# Tuning an antibody against a Roseobacter lipocalin-type protein

The target is a lipocalin/cytosolic fatty-acid binding domain-containing protein from Roseobacter, possibly just one domain of it.

Target sequence: MKRLARGLALFLLAACASESVPGFRDTSVPITATTRFSPQSFSGRWQVIAAYPSALFPSCAGQQWFADLDAEPAQLTVRCGSSGVYEVPVAVDARGVLQLESAELNRPARAFWVMWMDEEARTAVVGTPGGELGWILNRDRALRPDRLEAAREIMAFNGYDVTRLQRAEP

The binder is an antibody Fv, starting from: VH: QVQLVQSGAEVKKPGASVKVSCKASGYTFTSHRIQWVRQAPGQGLEWMGEIFPYSGSTEYTENFKDRVTMTRDTSTSTVYMELSSLRSEDTAVYYCAREAVSRTPSVLFDVWGQGTLVTVSS VL: DIQMTQSPSSLSASVGDRVTITCGASENIDDDLNWYQQKPGKAPKLLIYGADNLEDGVPSRFSGSGSGTDFTLTISSLQPEDFATYYCQNEYDKPYTFGQGTKVEIK

This is the structural model for those sequences.
């Protein structure tokens, strides 16, 4: 059963004090957005192949994203297997960055940059400027090892520590 | 309002090729994948493959990958399915169908073309 | 590939009867299953998506249930216009395979 749930998720905010900022990228490296991104090219279903572990965003086995960015308003729907659905309004800004407009998510990590997408829009790499979040997305549940390695190299190029990236459970 | 309109029936000889068109209207053509499904007389539905009109990217089942080509023309909002080296067992109704985007977190075929009968006989 | 197996392949029932059709998947597909109705000479029509969600405009006598590998389509009170062939479809992963169909005859 698939349900539309506006999930109230209890997220633990990162501590600030003298400890390191919770993040997975070197922020001195500029984050970049791909020119291949468009509302049309990113729309449809995406499988989460790999993600950084974070309490700032839903995490689950078999996670999928359903992007409808050609709609008014544009929307990203995150499905956590059969257990939950999170409907997130988004705005696509002039740079092609997805600005999440949900009060349920951590505000600092609301700008989703599509850093890379292959020419056929089958694989995408998404990050945040602070490096709090990051994903490798694919249209299919399986991703060839050579394409996965290319996606990991793109994350590294954008300053992410790829040794901390985890393969998503199916 | 949303429609998929297919080309008319075809009669072909074994060994020939057929190209079926599917013209979309009433929605953003490049946002929705188009699926192709066939149905032999008295038989069930068989998924053949899909095309993403934005990029032209395709995926075909093993049974068809060597004989099918799907293309699109974004200027006319039309997809095409070409099946080559036709055999008598390729006699079927061929459907195009739109993959829904958005409203729900499901992959579903919400709008279907009317079907195109292809008859392969010697 | 995920194989979808429907049962029965055909059935006959009277108007007003409760009709149940089953669909089994060869592996877990969560609730990623669609049901279609097809009348002779017509394209399939979506009835149910995601195992149990009724498509807009479909009569409430249709319902779906199940998850994992076992799914059911139910028509609570069969009507004359419900004679058709019904197909389940995997939406979990490509290829998006269909069951072989269940023909429902009224009588």
């Amino acid at each position: 059963m698939k349900r539309l749930a506006r999930g109230l998720a209890l997220f633990l905010l990162a501590a600030c004090a003298s400890e390191s900022v919770p993040g997975f990228r070197d922020t001195s490296v500029p984050i970049t957005a791909t020119t291949r991104f468009s509302p049309q090219s990113f729309s449809g279903r995406w499988q989460v192949i790999a993600a950084y572990p974070s309490a700032l965003f839903p995490s689950c086995a078999g996670q999928q994203w359903f992007a409808d960015l050609d709609a008014e308003p544009a929307q990203l729907t995150v499905r956590c297997g059969s257990s939950g659905v999170y409907e997130v309004p988004v705005a696509v800004d002039a740079r092609g960055v997805l600005q999440l407009e949900s009060a349920e998510l951590n505000r600092p990590a609301r700008a989703f940059w599509v850093m890379w997408m292959d020419e056929e829009a089958r694989t995408a790499v998404v990050g945040t400027p602070g490096g709090e979040l990051g994903w490798i997305l694919n249209r299919d549940r399986a991703l060839r090892p050579d394409r996965l390695e290319a996606a990991r190299e793109i994350m590294a190029f954008n300053g992410y520590d790829v040794t901390r990236l985890q393969r998503a459970e199916p | 309002q949303v429609q998929l309109v297919q080309s008319g029936a075809e009669v072909k000889k074994p060994g020939a090729s057929v190209k079926v068109s599917c013209k979309a209207s009433g929605y953003t053509f490049t946002s929705h994948r188009i699926q192709w499904v066939r149905q032999a007389p008295g038989q069930g539905l068989e998924w053949m493959g899909e095309i993403f009109p934005y990029s032209g990217s395709t995926e075909y089942t093993e049974n068809f990958k060597d004989r099918v080509t799907m293309t699109r023309d974004t200027s006319t909002s039309t997809v095409y399915m070409e099946l080559s080296s036709l055999r008598s067992e390729d006699t079927a109704v061929y459907y195009c169908a739109r993959e829904a985007v958005s409203r729900t977190p499901s992959v579903l075929f919400d709008v279907w073309g009317q079907g195109t009968l292809v008859t392969v006989s010697s | 590939d995920i194989q979808m197996t429907q049962s029965p392949s055909s059935l006959s029932a009277s108007v007003g009867d409760r009709v149940t059709i089953t669909c089994g998947a060869s592996e877990n597909i969560d609730d990623d299953l669609n049901w279609y109705q097809q009348k002779p000479g017509k394209a399939p029509k979506l009835l149910i998506y995601g195992a149990d969600n009724l498509e807009d405009g479909v009569p409430s006598r249709f319902s779906g249930s199940g998850s994992g590998t076992d799914f059911t389509l139910t028509i609570s009170s069969l009507q004359p216009e419900d004679f058709a062939t019904y197909y389940c479809q995997n939406e979990y992963d490509k290829p998006y395979t269909f069951g072989q169909g269940t023909k429902v005859e009224i009588k």

The site spans strands bearing Arg45, Phe66 and Arg79, a helical stretch at Gln40 and Ser41, and loops that include Glu120 to Arg122 and Arg139 to Arg141. Target residues have no prefix, while H: and L: mark the antibody's heavy and light chains, each numbered sequentially.

Every structure and change in binding here is computed, and none is measured. Each round modifies the working design, meaning the best one so far.

## Round 1: H:F52D and L:D31N

How does this variant stack up against the working design on predicted binding? Far behind it. H:Phe52 in CDR-H2 originally rests against Ser41, and L:Asp31 in CDR-L1 forms a salt bridge with Arg79. The variant has no reliable bound arrangement. Either losing the ring or losing the charge could matter, and this round cannot separate them.

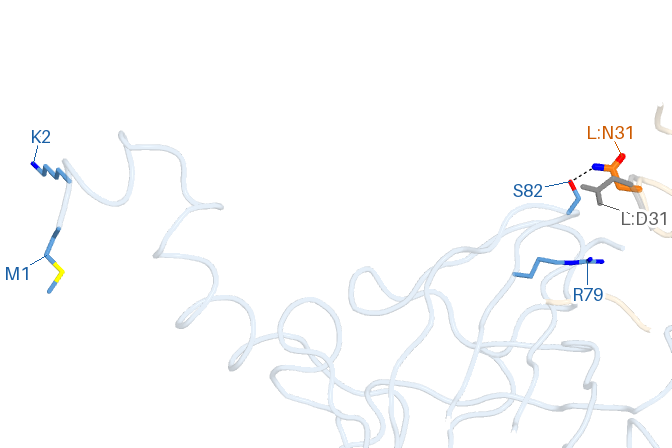
L:D31N near Arg79 and Ser82, with the old side chain gray, the new one orange and target residues blue. Each close-up shows one of several predicted models, with close polar atoms joined by dashes; the description keeps to bonds found in a majority of the models.

## Round 2: L:Y92E and L:Y96F

What are these CDR-L3 substitutions likely to do to binding? Likely diminish it greatly. L:Tyr92 lies against Arg141 and hydrogen-bonds to it through the backbone, while L:Tyr96 hydrogen-bonds to Arg45. The pair removes a ring at one position and a hydroxyl at the other. No credible complex emerges, and neither substitution can be singled out.

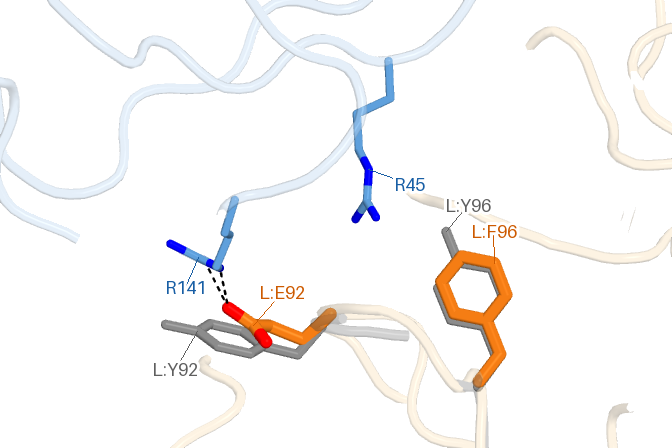
L:Y92E and L:Y96F with Arg45 and Arg141.

## Round 3: L:E91G

True or false: the L:E91G variant would outperform the working design in binding. False, it is predicted to underperform badly, with no dependable placement on the target. L:Glu91 in CDR-L3 hydrogen-bonds to Arg45 through its backbone, which glycine retains, so that contact does not explain the result. Perhaps glycine makes the loop too flexible.

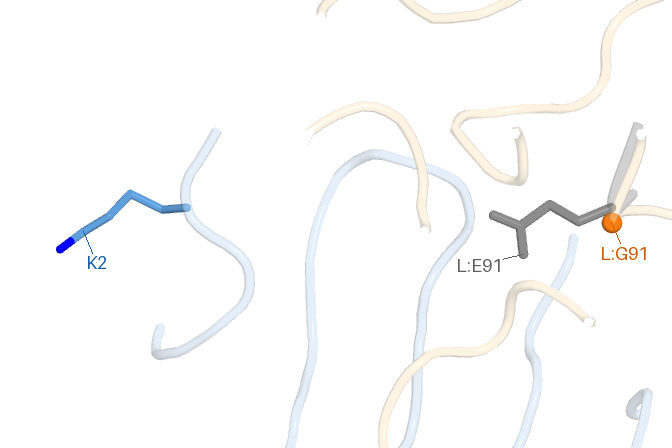
L:E91G shown with Lys2.

## Round 4: H:F52Y and H:S55K

Can this variant out-bind the working design? No, it is predicted to fall far short, and its binding position becomes uncertain. In CDR-H2, H:Phe52 meets Ser41, and H:Ser55 nestles against Glu120, hydrogen-bonding to its backbone. Both replacements are larger, so crowding at either position is plausible, even though lysine complements glutamate in charge.

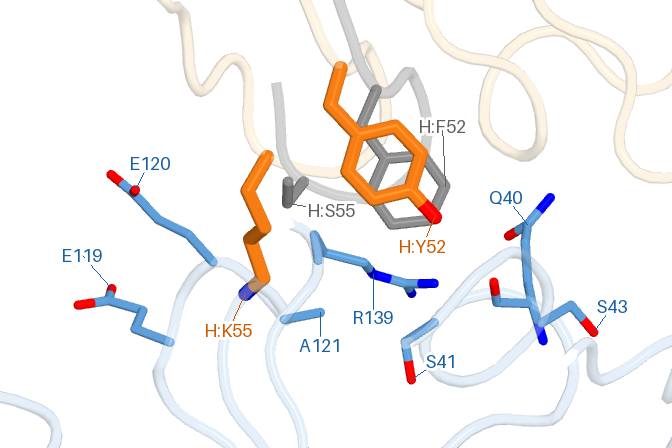
H:F52Y and H:S55K with Ser41, Glu120 and Ala121.

## Round 5: H:R33M

Where does H:R33M stand against the working design on computed binding? Ahead of it. H:Arg33 in CDR-H1 presses against Arg139, putting positive charges side by side. Methionine keeps the contact with a long, neutral side chain, presumably relieving repulsion. H:Phe52 also gains contact with Ala121, and H:Glu50 forms a salt bridge with Arg122, though it now sits near the similarly charged Asp140. This variant becomes the working design.

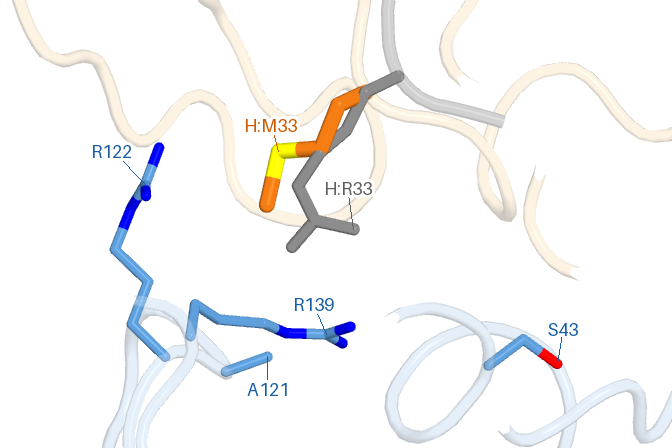
H:R33M with Ala121, Arg122 and Arg139.

## Round 6: H:S55D

What is H:S55D likely to do to binding? Likely weaken it sharply. The serine's hydrogen bond to the Glu120 backbone gives way to a complex that cannot be modelled with confidence. Aspartate would bring negative charge to an acidic loop. Since the lysine-containing variant also fares poorly, this spot may simply need a small, neutral side chain.

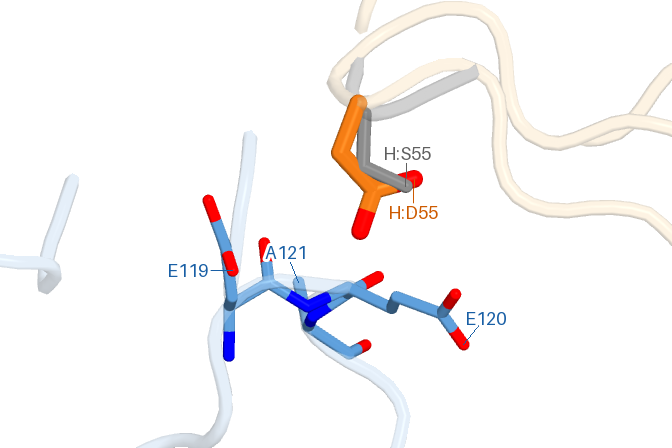
H:S55D laid onto the earlier design's pose, with Glu119, Glu120 and Ala121.

## Round 7: H:F52Y

True or false: H:F52Y alone would beat the working design in binding. False, it is expected to do far worse. H:Phe52 now lies against Ala121 and Arg139, and adding just a hydroxyl leaves no convincing bound structure. Every variant with aspartate or tyrosine here fares poorly, suggesting a snug space that suits a nonpolar ring.

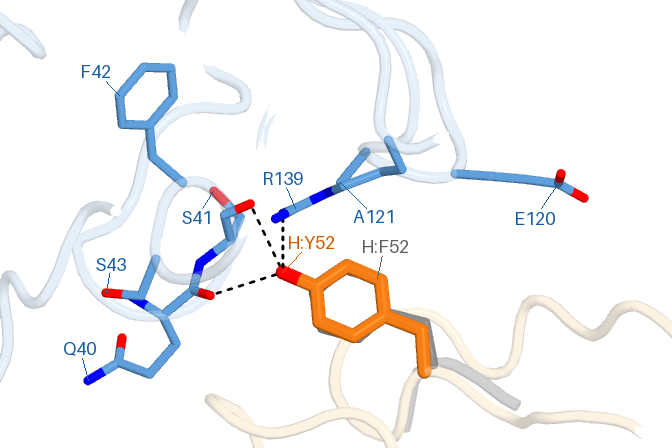
H:F52Y with Ser41, Ala121 and Arg139.

## Round 8: L:D31N

Can L:D31N alone out-bind the working design? No, the prediction is roughly a tie. The aspartate's salt bridge with Arg79 disappears, and asparagine only grazes Arg79 and Ser82. That bridge seems dispensable, which points toward H:F52D as the trouble in round 1, although the background has since changed. The working design keeps aspartate.

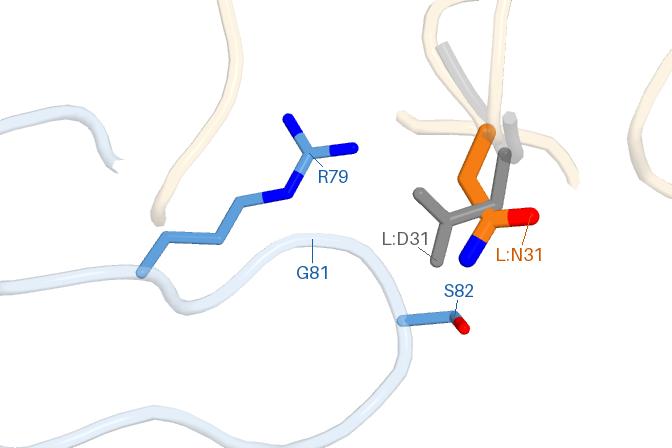
L:D31N with Arg79, Gly81 and Ser82.

## Round 9: H:E50Q

How does H:E50Q compare with the working design on predicted binding? It trails far behind. H:Glu50 in CDR-H2 pairs with Arg122 while sitting near Asp140. Glutamine has a similar shape but no charge, and the variant finds no trustworthy fit. The attraction to Arg122 apparently outweighs any repulsion from Asp140.

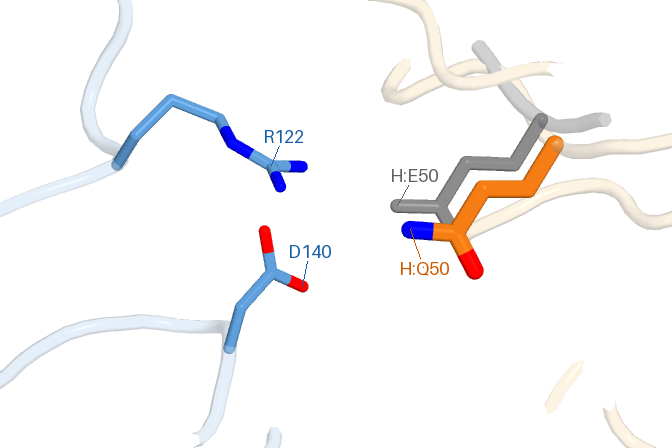
H:E50Q with Arg122 and Asp140.

## Round 10: L:Y92Q

What is L:Y92Q likely to do to binding? Likely reduce it. Like tyrosine, glutamine touches Arg141 and keeps the backbone hydrogen bond, and H:Val101 picks up contact with Asp68. The contacts alone therefore don't explain the decline. A broad aromatic ring may suit arginine's flat, charged group better, which would also fit the glutamate variant in round 2.

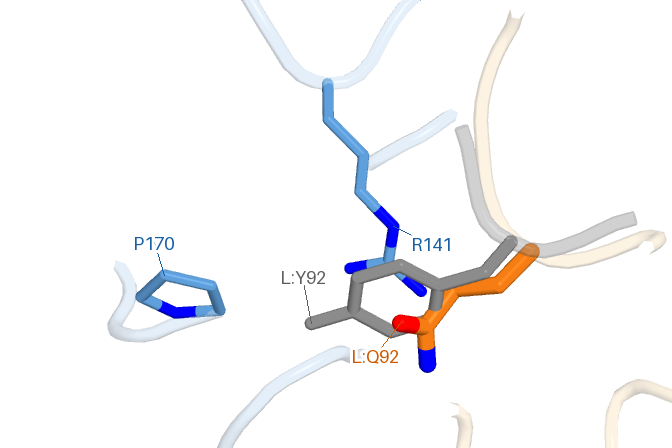
L:Y92Q with Arg141 and Pro170.

## Round 11: H:V107A

True or false: H:V107A would outperform the working design in binding. True, it is predicted to do better. H:Val107 in CDR-H3 leans on Arg45, whereas alanine makes no consistent contact with the target in this model. Elsewhere, H:Val101 gains contact with Asp68. A smaller side chain may let the loop settle more comfortably around Arg45. The substitution joins the working design.

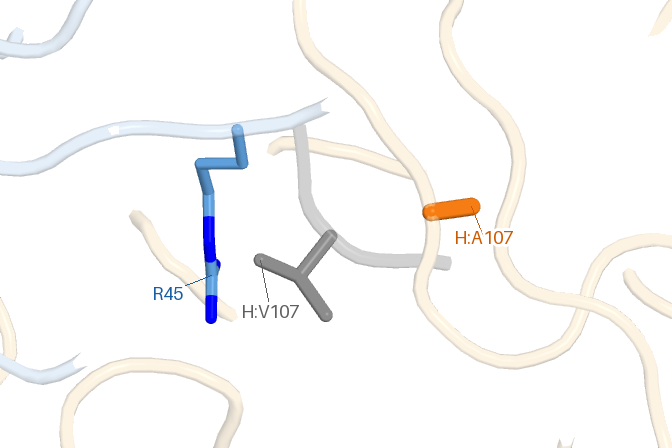
H:V107A with Arg45.

## Round 12: H:L108Y and L:D31N

Can this pair out-bind the working design? Yes, by prediction it can. H:Leu108 in CDR-H3 only brushes Arg45, and tyrosine has no lasting target contact. L:Asn31 replaces the aspartate's salt bridge to Arg79 and contact with Ser82 by hydrogen bonds to Arg79 and the Ser82 backbone.

Meanwhile, H:Val101 trades Asp68 for Phe66, and H:Pro105 gains contact with Thr77 and a backbone hydrogen bond to Arg79. Tyrosine might reshape the loop indirectly, but it is never tested alone, and the earlier L:D31N tie involved a different background. The credit belongs to the pair, and both are carried forward.

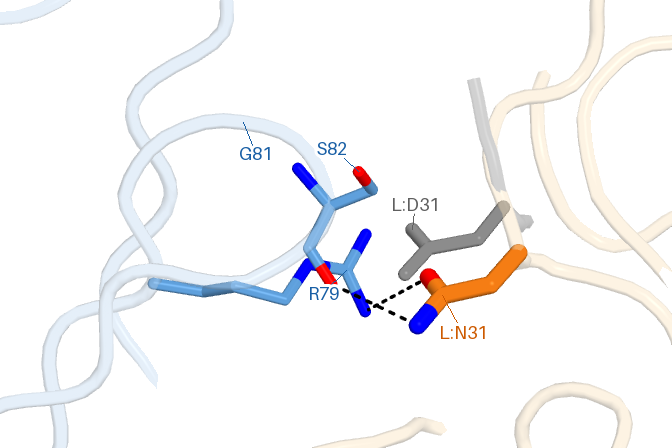
L:D31N with Arg79, Gly81 and Ser82.

## Round 13: H:S106W

How does H:S106W stack up against the working design on modelled binding? Roughly level. H:Ser106 in CDR-H3 skims Phe66 and Arg79. Tryptophan lies against Arg79, and H:Glu99 gains a salt bridge with Arg45. There seems to be room for bulk, but the added contacts bring no clear benefit, so serine stays.

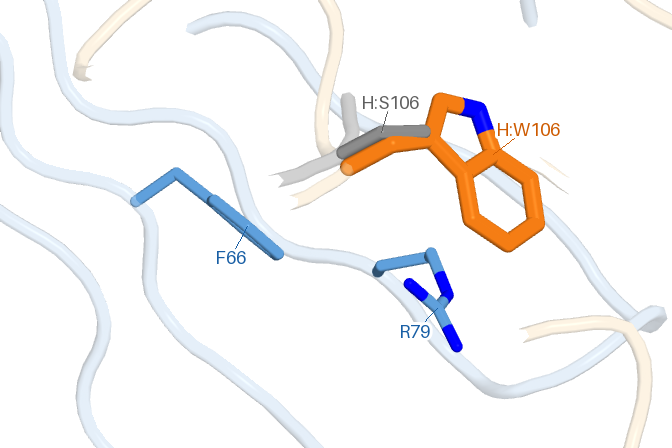
H:S106W with Phe66 and Arg79.

## Round 14: H:M33T and H:S106A

What are these substitutions likely to do to binding? Likely diminish it. The shorter H:Thr33 loses methionine's contact with Arg139, while H:Ala106 grazes Phe66 and Arg79 just as serine does. Lost reach at H:33 is the more plausible cause, though neither substitution is isolated. The working design is unchanged.

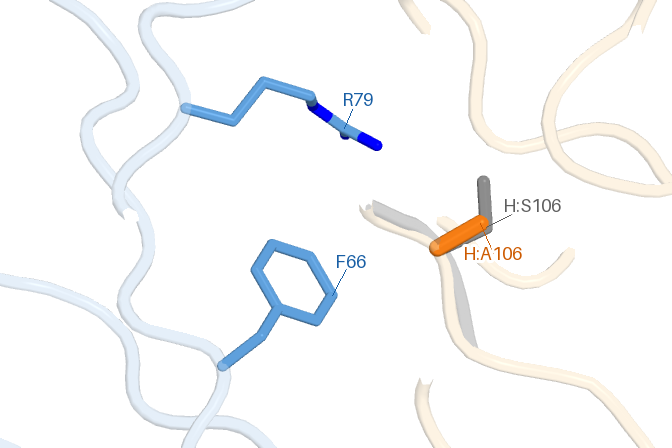
H:S106A with Phe66 and Arg79.

## Round 15: L:D32Q

True or false: L:D32Q would improve on the working design's binding. False, it is predicted to underperform. L:Asp32 in CDR-L1 forms salt bridges with Arg79 and Arg141. Glutamine hydrogen-bonds to both and rests against Arg79, but neutral contacts probably cannot replace a negative charge shared between arginines. Aspartate stays.

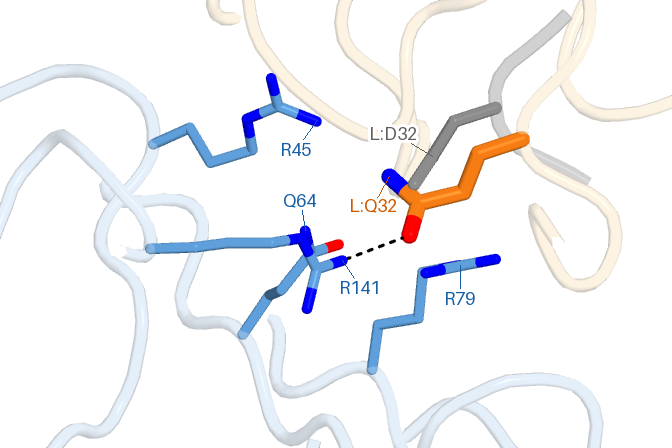
L:D32Q with Arg45, Gln64, Arg79 and Arg141.

## The resulting design

The best design is the one from round 12, carrying H:R33M, H:V107A, H:L108Y and L:D31N. It is predicted to bind far better than the starting antibody, with a confidently modelled interface.

Its sequence is: VH: QVQLVQSGAEVKKPGASVKVSCKASGYTFTSHMIQWVRQAPGQGLEWMGEIFPYSGSTEYTENFKDRVTMTRDTSTSTVYMELSSLRSEDTAVYYCAREAVSRTPSAYFDVWGQGTLVTVSS VL: DIQMTQSPSSLSASVGDRVTITCGASENIDNDLNWYQQKPGKAPKLLIYGADNLEDGVPSRFSGSGSGTDFTLTISSLQPEDFATYYCQNEYDKPYTFGQGTKVEIK

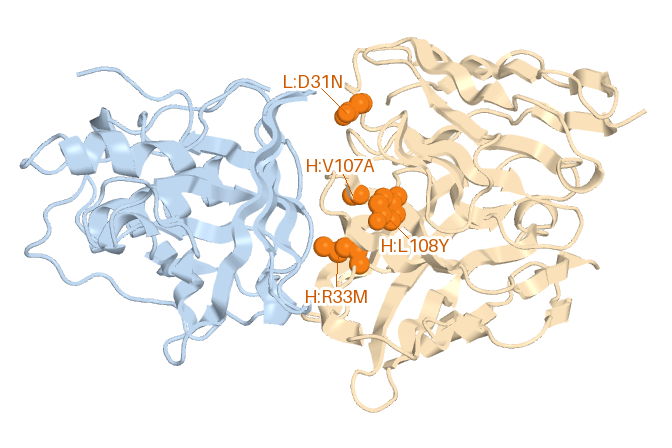
The whole final complex, with the target pale blue, the binder pale orange and side chains that differ from the start as orange spheres.

## What this target wants from a binder

The predictions favor a different partner for each of the site's arginines. Keep acidic side chains at H:Glu50, facing Arg122, and at L:Asp32, between Arg79 and Arg141. Offer Arg139 a long, neutral side chain such as H:Met33, and Arg141 an aromatic ring such as L:Tyr92. Near Arg45, the small H:Ala107 is preferred to valine, and it does touch that arginine in the final model. Retain L:Glu91 and, provisionally, L:Tyr96, whose replacement is never tested alone.

Around Ser41, Glu120 and Ala121, the models favor nonpolar H:Phe52 and small, neutral H:Ser55. On the strands, H:Val101 and H:Pro105 cover Phe66 and its neighbors, though neither is varied. H:Tyr108 and L:Asn31 are favored as a pair, and H:106 tolerates tryptophan without gain.

The predictions argue against positive charge beside Arg139, added polarity at H:52, charge at H:55, glycine at L:91, and neutralizing H:Glu50 or L:Asp32.